# Tuning an antibody against a Haloarcula protein

The target is the halobacterial output domain-containing protein from Haloarcula.

Target sequence: MSGTEDGGEVVDSVTEPYESITEVLVRAVSTASDCDPIDLPPLAETVDADVLEALFPAPDSDLTVSFEFAGMDIVLQSPATVYVQRVSLPE

Starting antibody Fv: VH: EVQLQQSGAELARPGASVKLSCKASGYTSTDLIIQWVKQRPGQGLEWIGAILLSFSSTRYIQNFKGKATLTADKSSSTAYMQLSSLASEDSAVYYCAREYFSGGSRAFDYWGQGTSVTVSS VL: DIVMTQSPASLSMAIGEKVTIRCITSTDVGRKINWYQQKPGEPPKLLISETSKLAPGVPSRFSSSGYGTDFVFTIENMLSEDVADYYCLQTGFSKWTFGGGTKLEIK

Every structure and outcome here is a computed prediction, with no experimental confirmation.

## The heavy-chain loops CDR-H2 and CDR-H3

The first variant is H:S57N/H:R106K, and its predicted binding is weaker than that of the starting design. (H: and L: mark the antibody's heavy and light chains, each numbered sequentially; unprefixed residues are the target's.) Both mutations are conservative, keeping a polar residue in CDR-H2 and a positive charge in CDR-H3. Neither design docks convincingly, so contacts cannot explain the difference. The starting design remains the template, the best design so far and the base for the next variant.

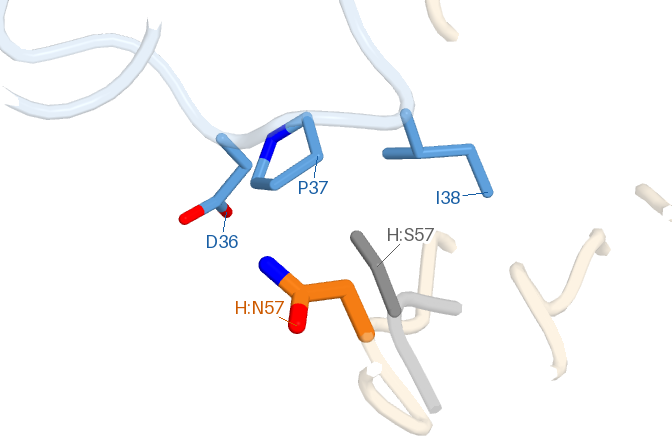
H:S57N near the target's Asp36, Pro37 and Ile38, with the old side chain gray, the new one orange and target residues blue. Each close-up shows one of several predicted models, with close polar atoms joined by dashes; the description keeps to bonds found in a majority of the models.

Scoring of H:S102T/H:G104S places its predicted binding above the template's. The antibody now settles into a defined position, although H:Ser104 only brushes Glu45 and H:Thr102 makes no lasting contact. Replacing a glycine and adding a branched side chain may help by restricting the shapes CDR-H3 can adopt. Both mutations carry forward.

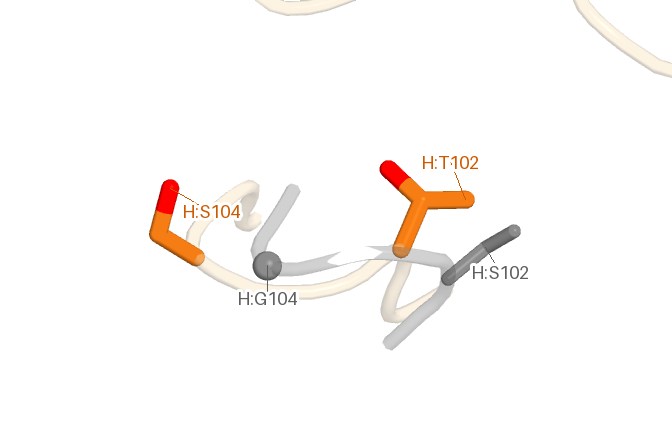
H:S102T and H:G104S, with no target residue close enough to draw.

Engineered into the template, H:I51M/H:R106F greatly loosens predicted binding. H:Ile51 and H:Arg106 each only graze Ile38, yet the variant has no reliable placement on the target. Losing a positive charge near an acidic surface could matter, as could a change in how H:51 supports its loop. Neither mutation is kept.

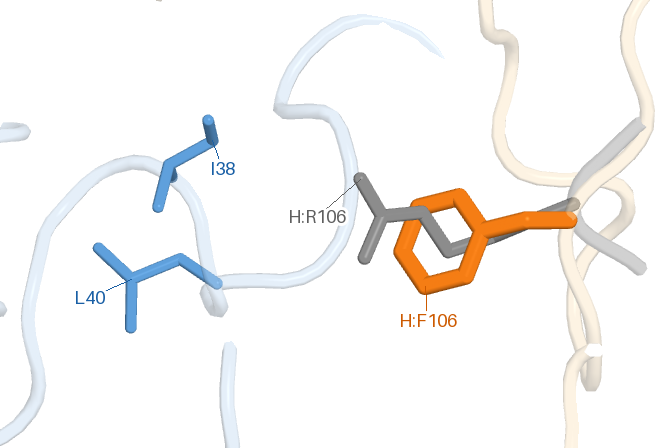
H:R106F in an overlay with the target's Ile38 and Leu40.

Next comes H:F101Y/H:T102Y, which is predicted to help binding. H:Phe101 rests on Pro42, whereas H:Tyr101 lies against Val26 and Pro37 and hydrogen-bonds to the Pro37 backbone. H:Tyr102 reaches Thr22, Val26, Leu43 and Ala49, a largely nonpolar patch that threonine leaves alone and that plausibly suits a broad aromatic ring.

Elsewhere, H:Ser57 gains contact with Pro37, while H:Thr30 leaves Thr22 and H:Asp31 lets go of Pro42 and the Leu43 backbone. The tyrosines arrive together, so they share the credit, and both join the template.

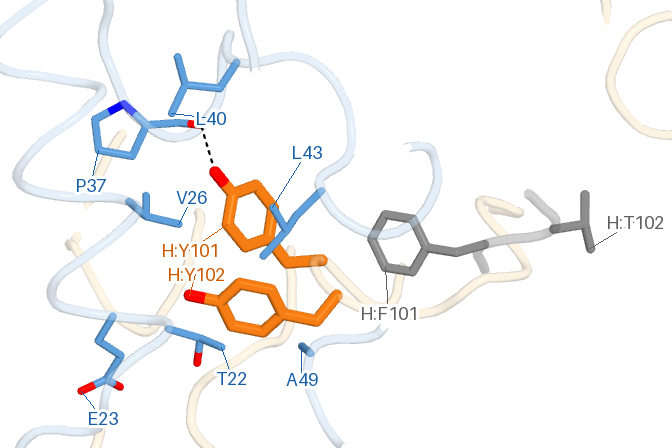
H:F101Y and H:T102Y in an overlay with target residues including Thr22, Val26, Pro37, Leu43 and Ala49.

Let's talk about H:S54Q/H:E99G. It badly hurts predicted binding. In the template, H:Ser54 sits at the very edge of Glu23 and H:Glu99 has no stable target contact, so direct interactions hardly explain why the variant fails to dock clearly. One possibility is that glycine at the base of CDR-H3 makes the loop too flexible. The template stands.

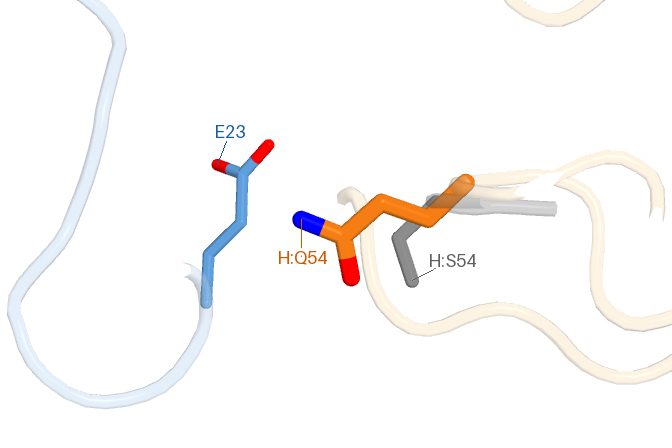
H:S54Q beside the target's Glu23.

## CDR-H3 and its neighbors in both chains

For H:Y102A/H:R106K/L:S94M, modelled binding is far weaker than the template's, and no dependable complex emerges. Alanine removes the ring that covers Thr22, Val26, Leu43 and Ala49, which makes it a natural suspect. But the variant also replaces H:Arg106, which leans on Pro42, and L:Ser94, which skims Asp39, so the blame cannot be assigned. All three are dropped.

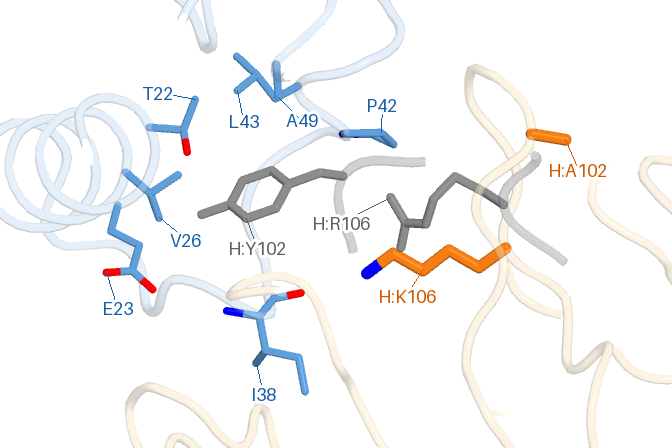
H:Y102A and H:R106K in an overlay with target residues including Thr22, Val26, Pro42, Leu43 and Ala49.

The prediction for H:E99G/L:S94R places it far below the template. H:Glu99 does not engage the target and L:Ser94 only just reaches Asp39, yet the antibody again loses its defined position. Both variants containing H:E99G fare this way, which suggests a structural role for the glutamate without proving one. The template is unchanged.

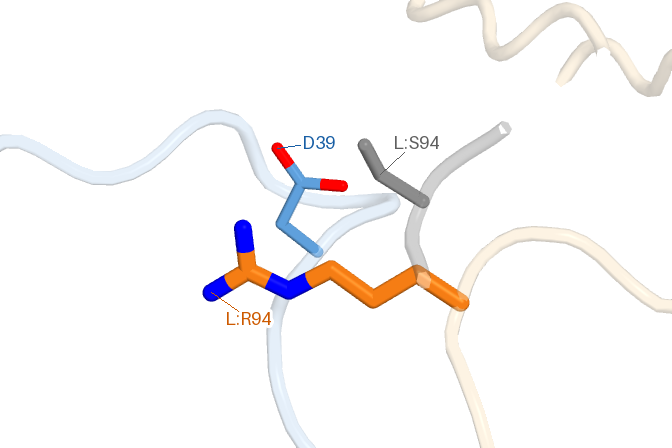
L:S94R beside the target's Asp39.

Built into the template, H:L52D/H:Y101F/H:Y102S sharply loosens computed binding and leaves no trustworthy docking. H:Leu52 normally nestles against Pro37 and Ile38, and aspartate would put a negative charge on that nonpolar spot, flanked by Asp36 and Asp39. The other mutations remove the hydroxyl from H:Tyr101, the residue bonded to the Pro37 backbone, and the ring from H:Tyr102. Any of these could contribute, and none is retained.

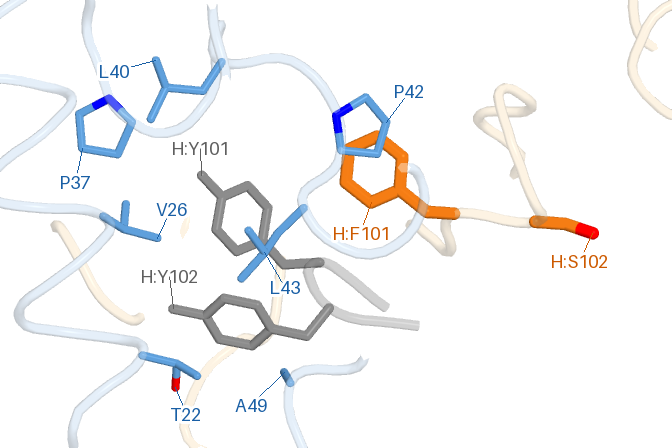
H:Y101F and H:Y102S in an overlay with target residues including Thr22, Val26, Pro37 and Leu43.

## Around the target's Thr22 and Glu23

A quick look at H:T30I/L:F93S: it is predicted to help binding. Where H:Thr30 has no steady partner, H:Ile30 presses against Thr22, Glu23 and Leu43. Position L:93 stays off the target with either side chain.

The antibody also shifts. H:Asp31 now touches Pro42 and Leu43 and recovers its hydrogen bond to the Leu43 backbone. In exchange, H:Phe55 leaves Arg27, and H:Tyr101 loses both Val26 and its bond to Pro37. The larger, greasier isoleucine may anchor CDR-H1, though an indirect effect from the light chain is possible. Both mutations enter the template.

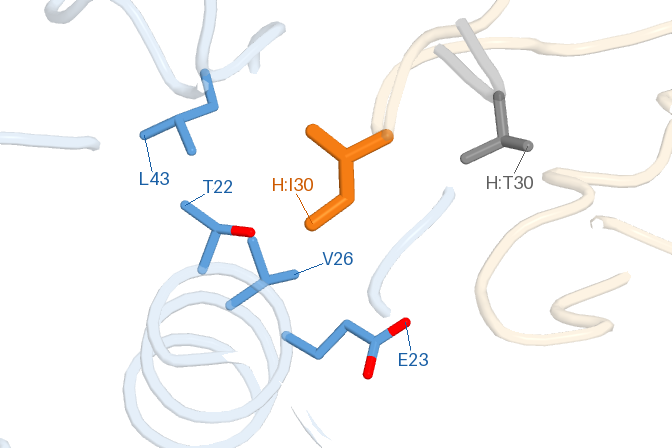
H:T30I in an overlay with the target's Thr22, Glu23, Val26 and Leu43.

Now consider H:S54Q/L:I33L. It hurts predicted binding. H:Gln54 reaches Glu23, touching it and forming a hydrogen bond that serine does not make, while L:33 has no lasting target contact before or after. The contacts do not explain the loss, but an exposed hydrogen bond often gains little, because both partners must give up bonds to water. The pair is discarded.

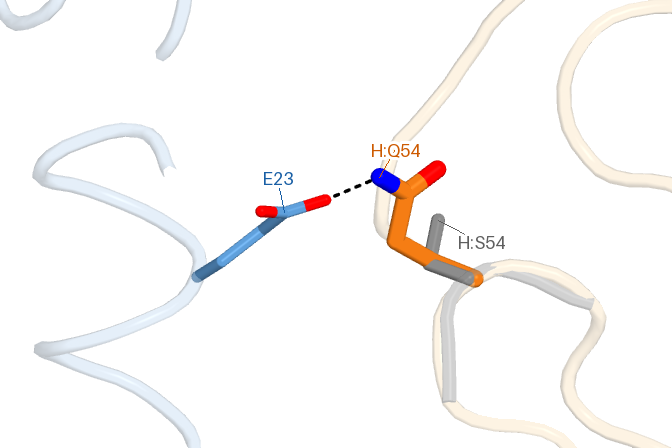
H:S54Q with the target's Glu23.

## Along the target's Asp36 to Asp39

With H:F55V/H:R59N, expected binding is weaker than the template's. H:Phe55 covers Glu23, Val26 and Pro37; the smaller valine keeps Glu23 and Pro37 but trades Val26 for Arg27. H:Arg59 forms salt bridges with Asp36 and Asp39 and lies along Ile38, whereas the short, neutral asparagine merely grazes Ile38. Lost charge pairing is a likely cost, possibly compounded by the missing ring. The template keeps both original residues.

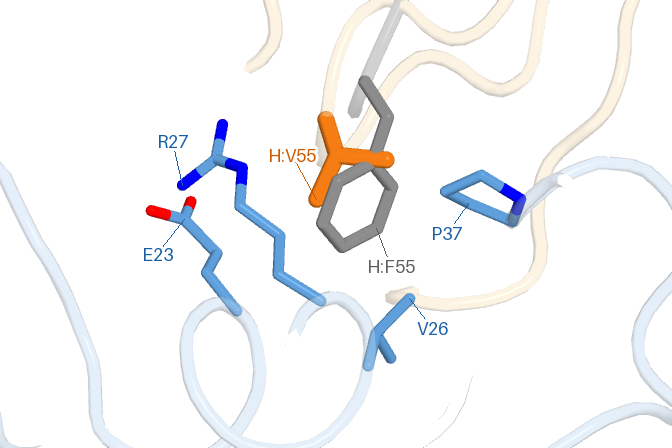
H:F55V among the target's Glu23, Val26, Arg27 and Pro37.

Scoring puts the predicted binding of H:D31L/H:I51Y/H:S57D far below the template's, with no clear bound arrangement. H:Asp31 hydrogen-bonds to the backbone of Leu43 and Ala44, which a leucine side chain cannot do. H:Ser57 fits against Pro37 and Ile38 and bonds to the Ile38 backbone, in a spot where aspartate might be repelled by nearby target acids. Tyrosine also adds bulk at H:51, where isoleucine scarcely meets Ile38. With three plausible causes, the variant is set aside.

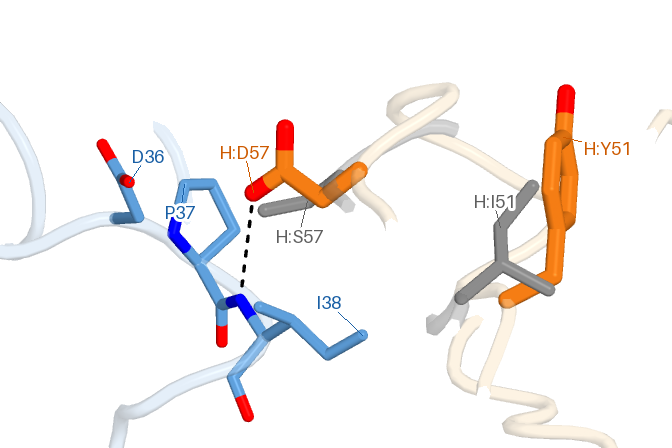
H:S57D and H:I51Y near the target's Asp36, Pro37 and Ile38.

Introduced into the template, L:K32D/L:S94R/L:K95E tightens predicted binding. L:Ser94 hardly reaches Asp39, but L:Arg94 lies against it and forms salt bridges with both Asp36 and Asp39. Neither L:32 nor L:95 holds a target contact before or after. In the heavy chain, H:Tyr101 gains Pro41 and H:Arg106 bonds to the backbone of Ile38 and Leu40, while H:Ile30 loses Leu43.

The antibody becomes more negative overall, so the placement of a positive charge may matter more here than net charge. L:S94R also appears in the poorly ranked H:E99G/L:S94R, so any benefit from it evidently depends on the surrounding sequence. All three mutations carry forward.

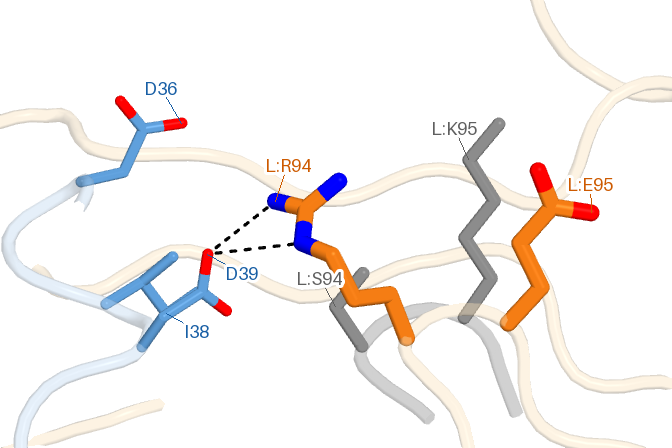
L:S94R and L:K95E near the target's Asp36, Ile38 and Asp39.

## The patch between Val26 and Pro37

On to H:I30F/H:F55R, which is predicted to hurt binding severely. H:Ile30 sits against Thr22 and Glu23, and H:Phe55 against Glu23, Val26 and Pro37, but the variant cannot be placed with confidence. Arginine might seem a good partner for Glu23, yet it is probably a poor cover for valine and proline. Phenylalanine may also be too bulky at H:30. The template stays.

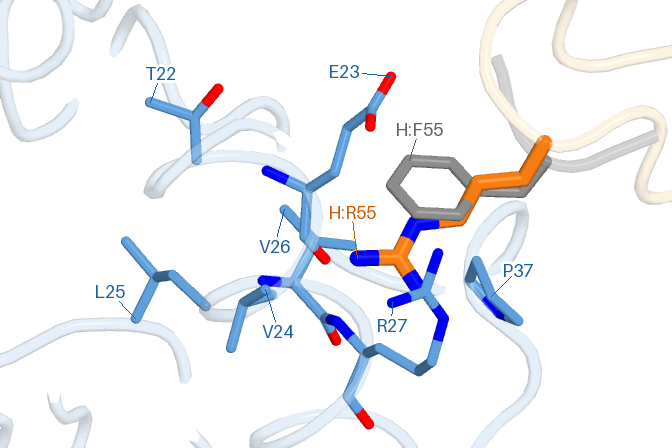
H:F55R in an overlay with target residues including Glu23, Val26, Arg27 and Pro37.

Let's turn to H:F55N/H:R106W. It greatly weakens modelled binding. H:Asn55 retains Pro37 but loses Glu23 and Val26, and H:Trp106 offers no stable contact in place of arginine's backbone bonds to Ile38 and Leu40. H:Ile30 regains Leu43, while H:Tyr101 loses Pro41. Reduced nonpolar coverage and lost hydrogen bonds could both be responsible, and neither mutation is adopted.

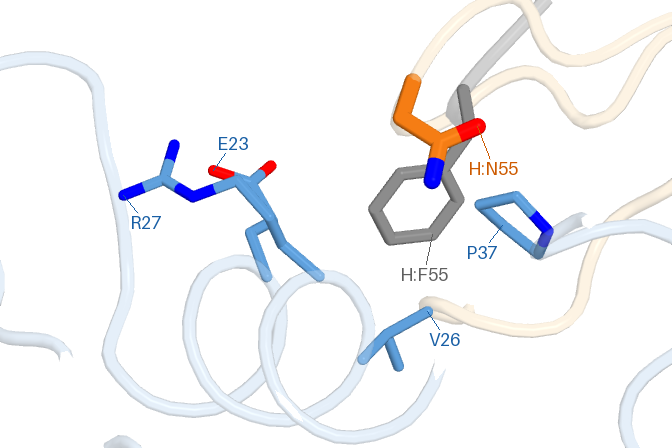
H:F55N with the target's Glu23, Val26, Arg27 and Pro37.

## The whole interface

The best design combines H:T30I/H:F101Y/H:S102Y/H:G104S with L:K32D/L:F93S/L:S94R/L:K95E. Its predicted binding is far better than the starting design's, and its interface is modelled with confidence.

Final sequence: VH: EVQLQQSGAELARPGASVKLSCKASGYTSIDLIIQWVKQRPGQGLEWIGAILLSFSSTRYIQNFKGKATLTADKSSSTAYMQLSSLASEDSAVYYCAREYYYGSSRAFDYWGQGTSVTVSS VL: DIVMTQSPASLSMAIGEKVTIRCITSTDVGRDINWYQQKPGEPPKLLISETSKLAPGVPSRFSSSGYGTDFVFTIENMLSEDVADYYCLQTGSREWTFGGGTKLEIK

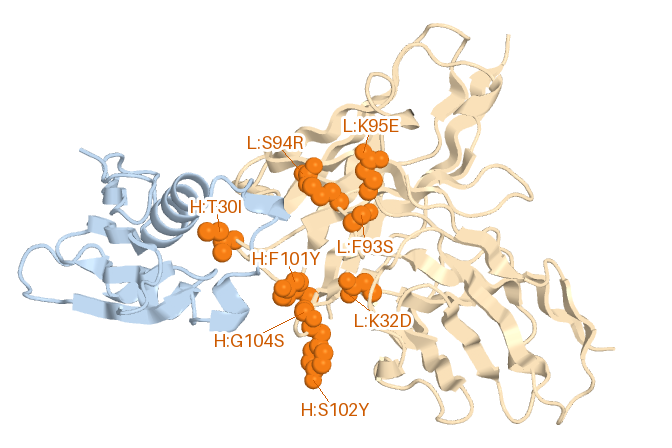
The final complex, with the target pale blue, the antibody pale orange and side chains that differ from the start as orange spheres.

The predictions favor a binder that pairs arginines with the target's acids while covering the nonpolar residues between them. L:Arg94 bridges to Asp36 and Asp39, and H:Arg59 to Asp39. Between those acids, H:Leu52 and H:Ser57 cover Pro37 and Ile38, with H:Ile33 also meeting Ile38. On the neighboring helix, hydrophobic side chains are favored: H:Ile30 against Thr22 and Glu23, and the ring of H:Phe55 spanning Glu23, Val26 and Pro37. The framework residue H:Lys74 adds a salt bridge to Glu23.

They also favor polar residues that can bond to the target's backbone: H:Asp31 at Leu43 and Ala44, H:Ser57 and H:Arg59 at Ile38, and H:Arg106 at Ile38 and Leu40. The CDR-H3 tyrosines are favored as a pair, although in the final complex H:Tyr101 lies on Pro41, Pro42 and Glu45 and H:Tyr102 is no longer among the main contacts.

The changes to avoid are less certain, because each comes bundled with others. The predictions disfavor acids at H:52 and H:57, small or polar replacements for H:Phe55, glycine at H:99, and giving up the arginine at H:59 or H:106.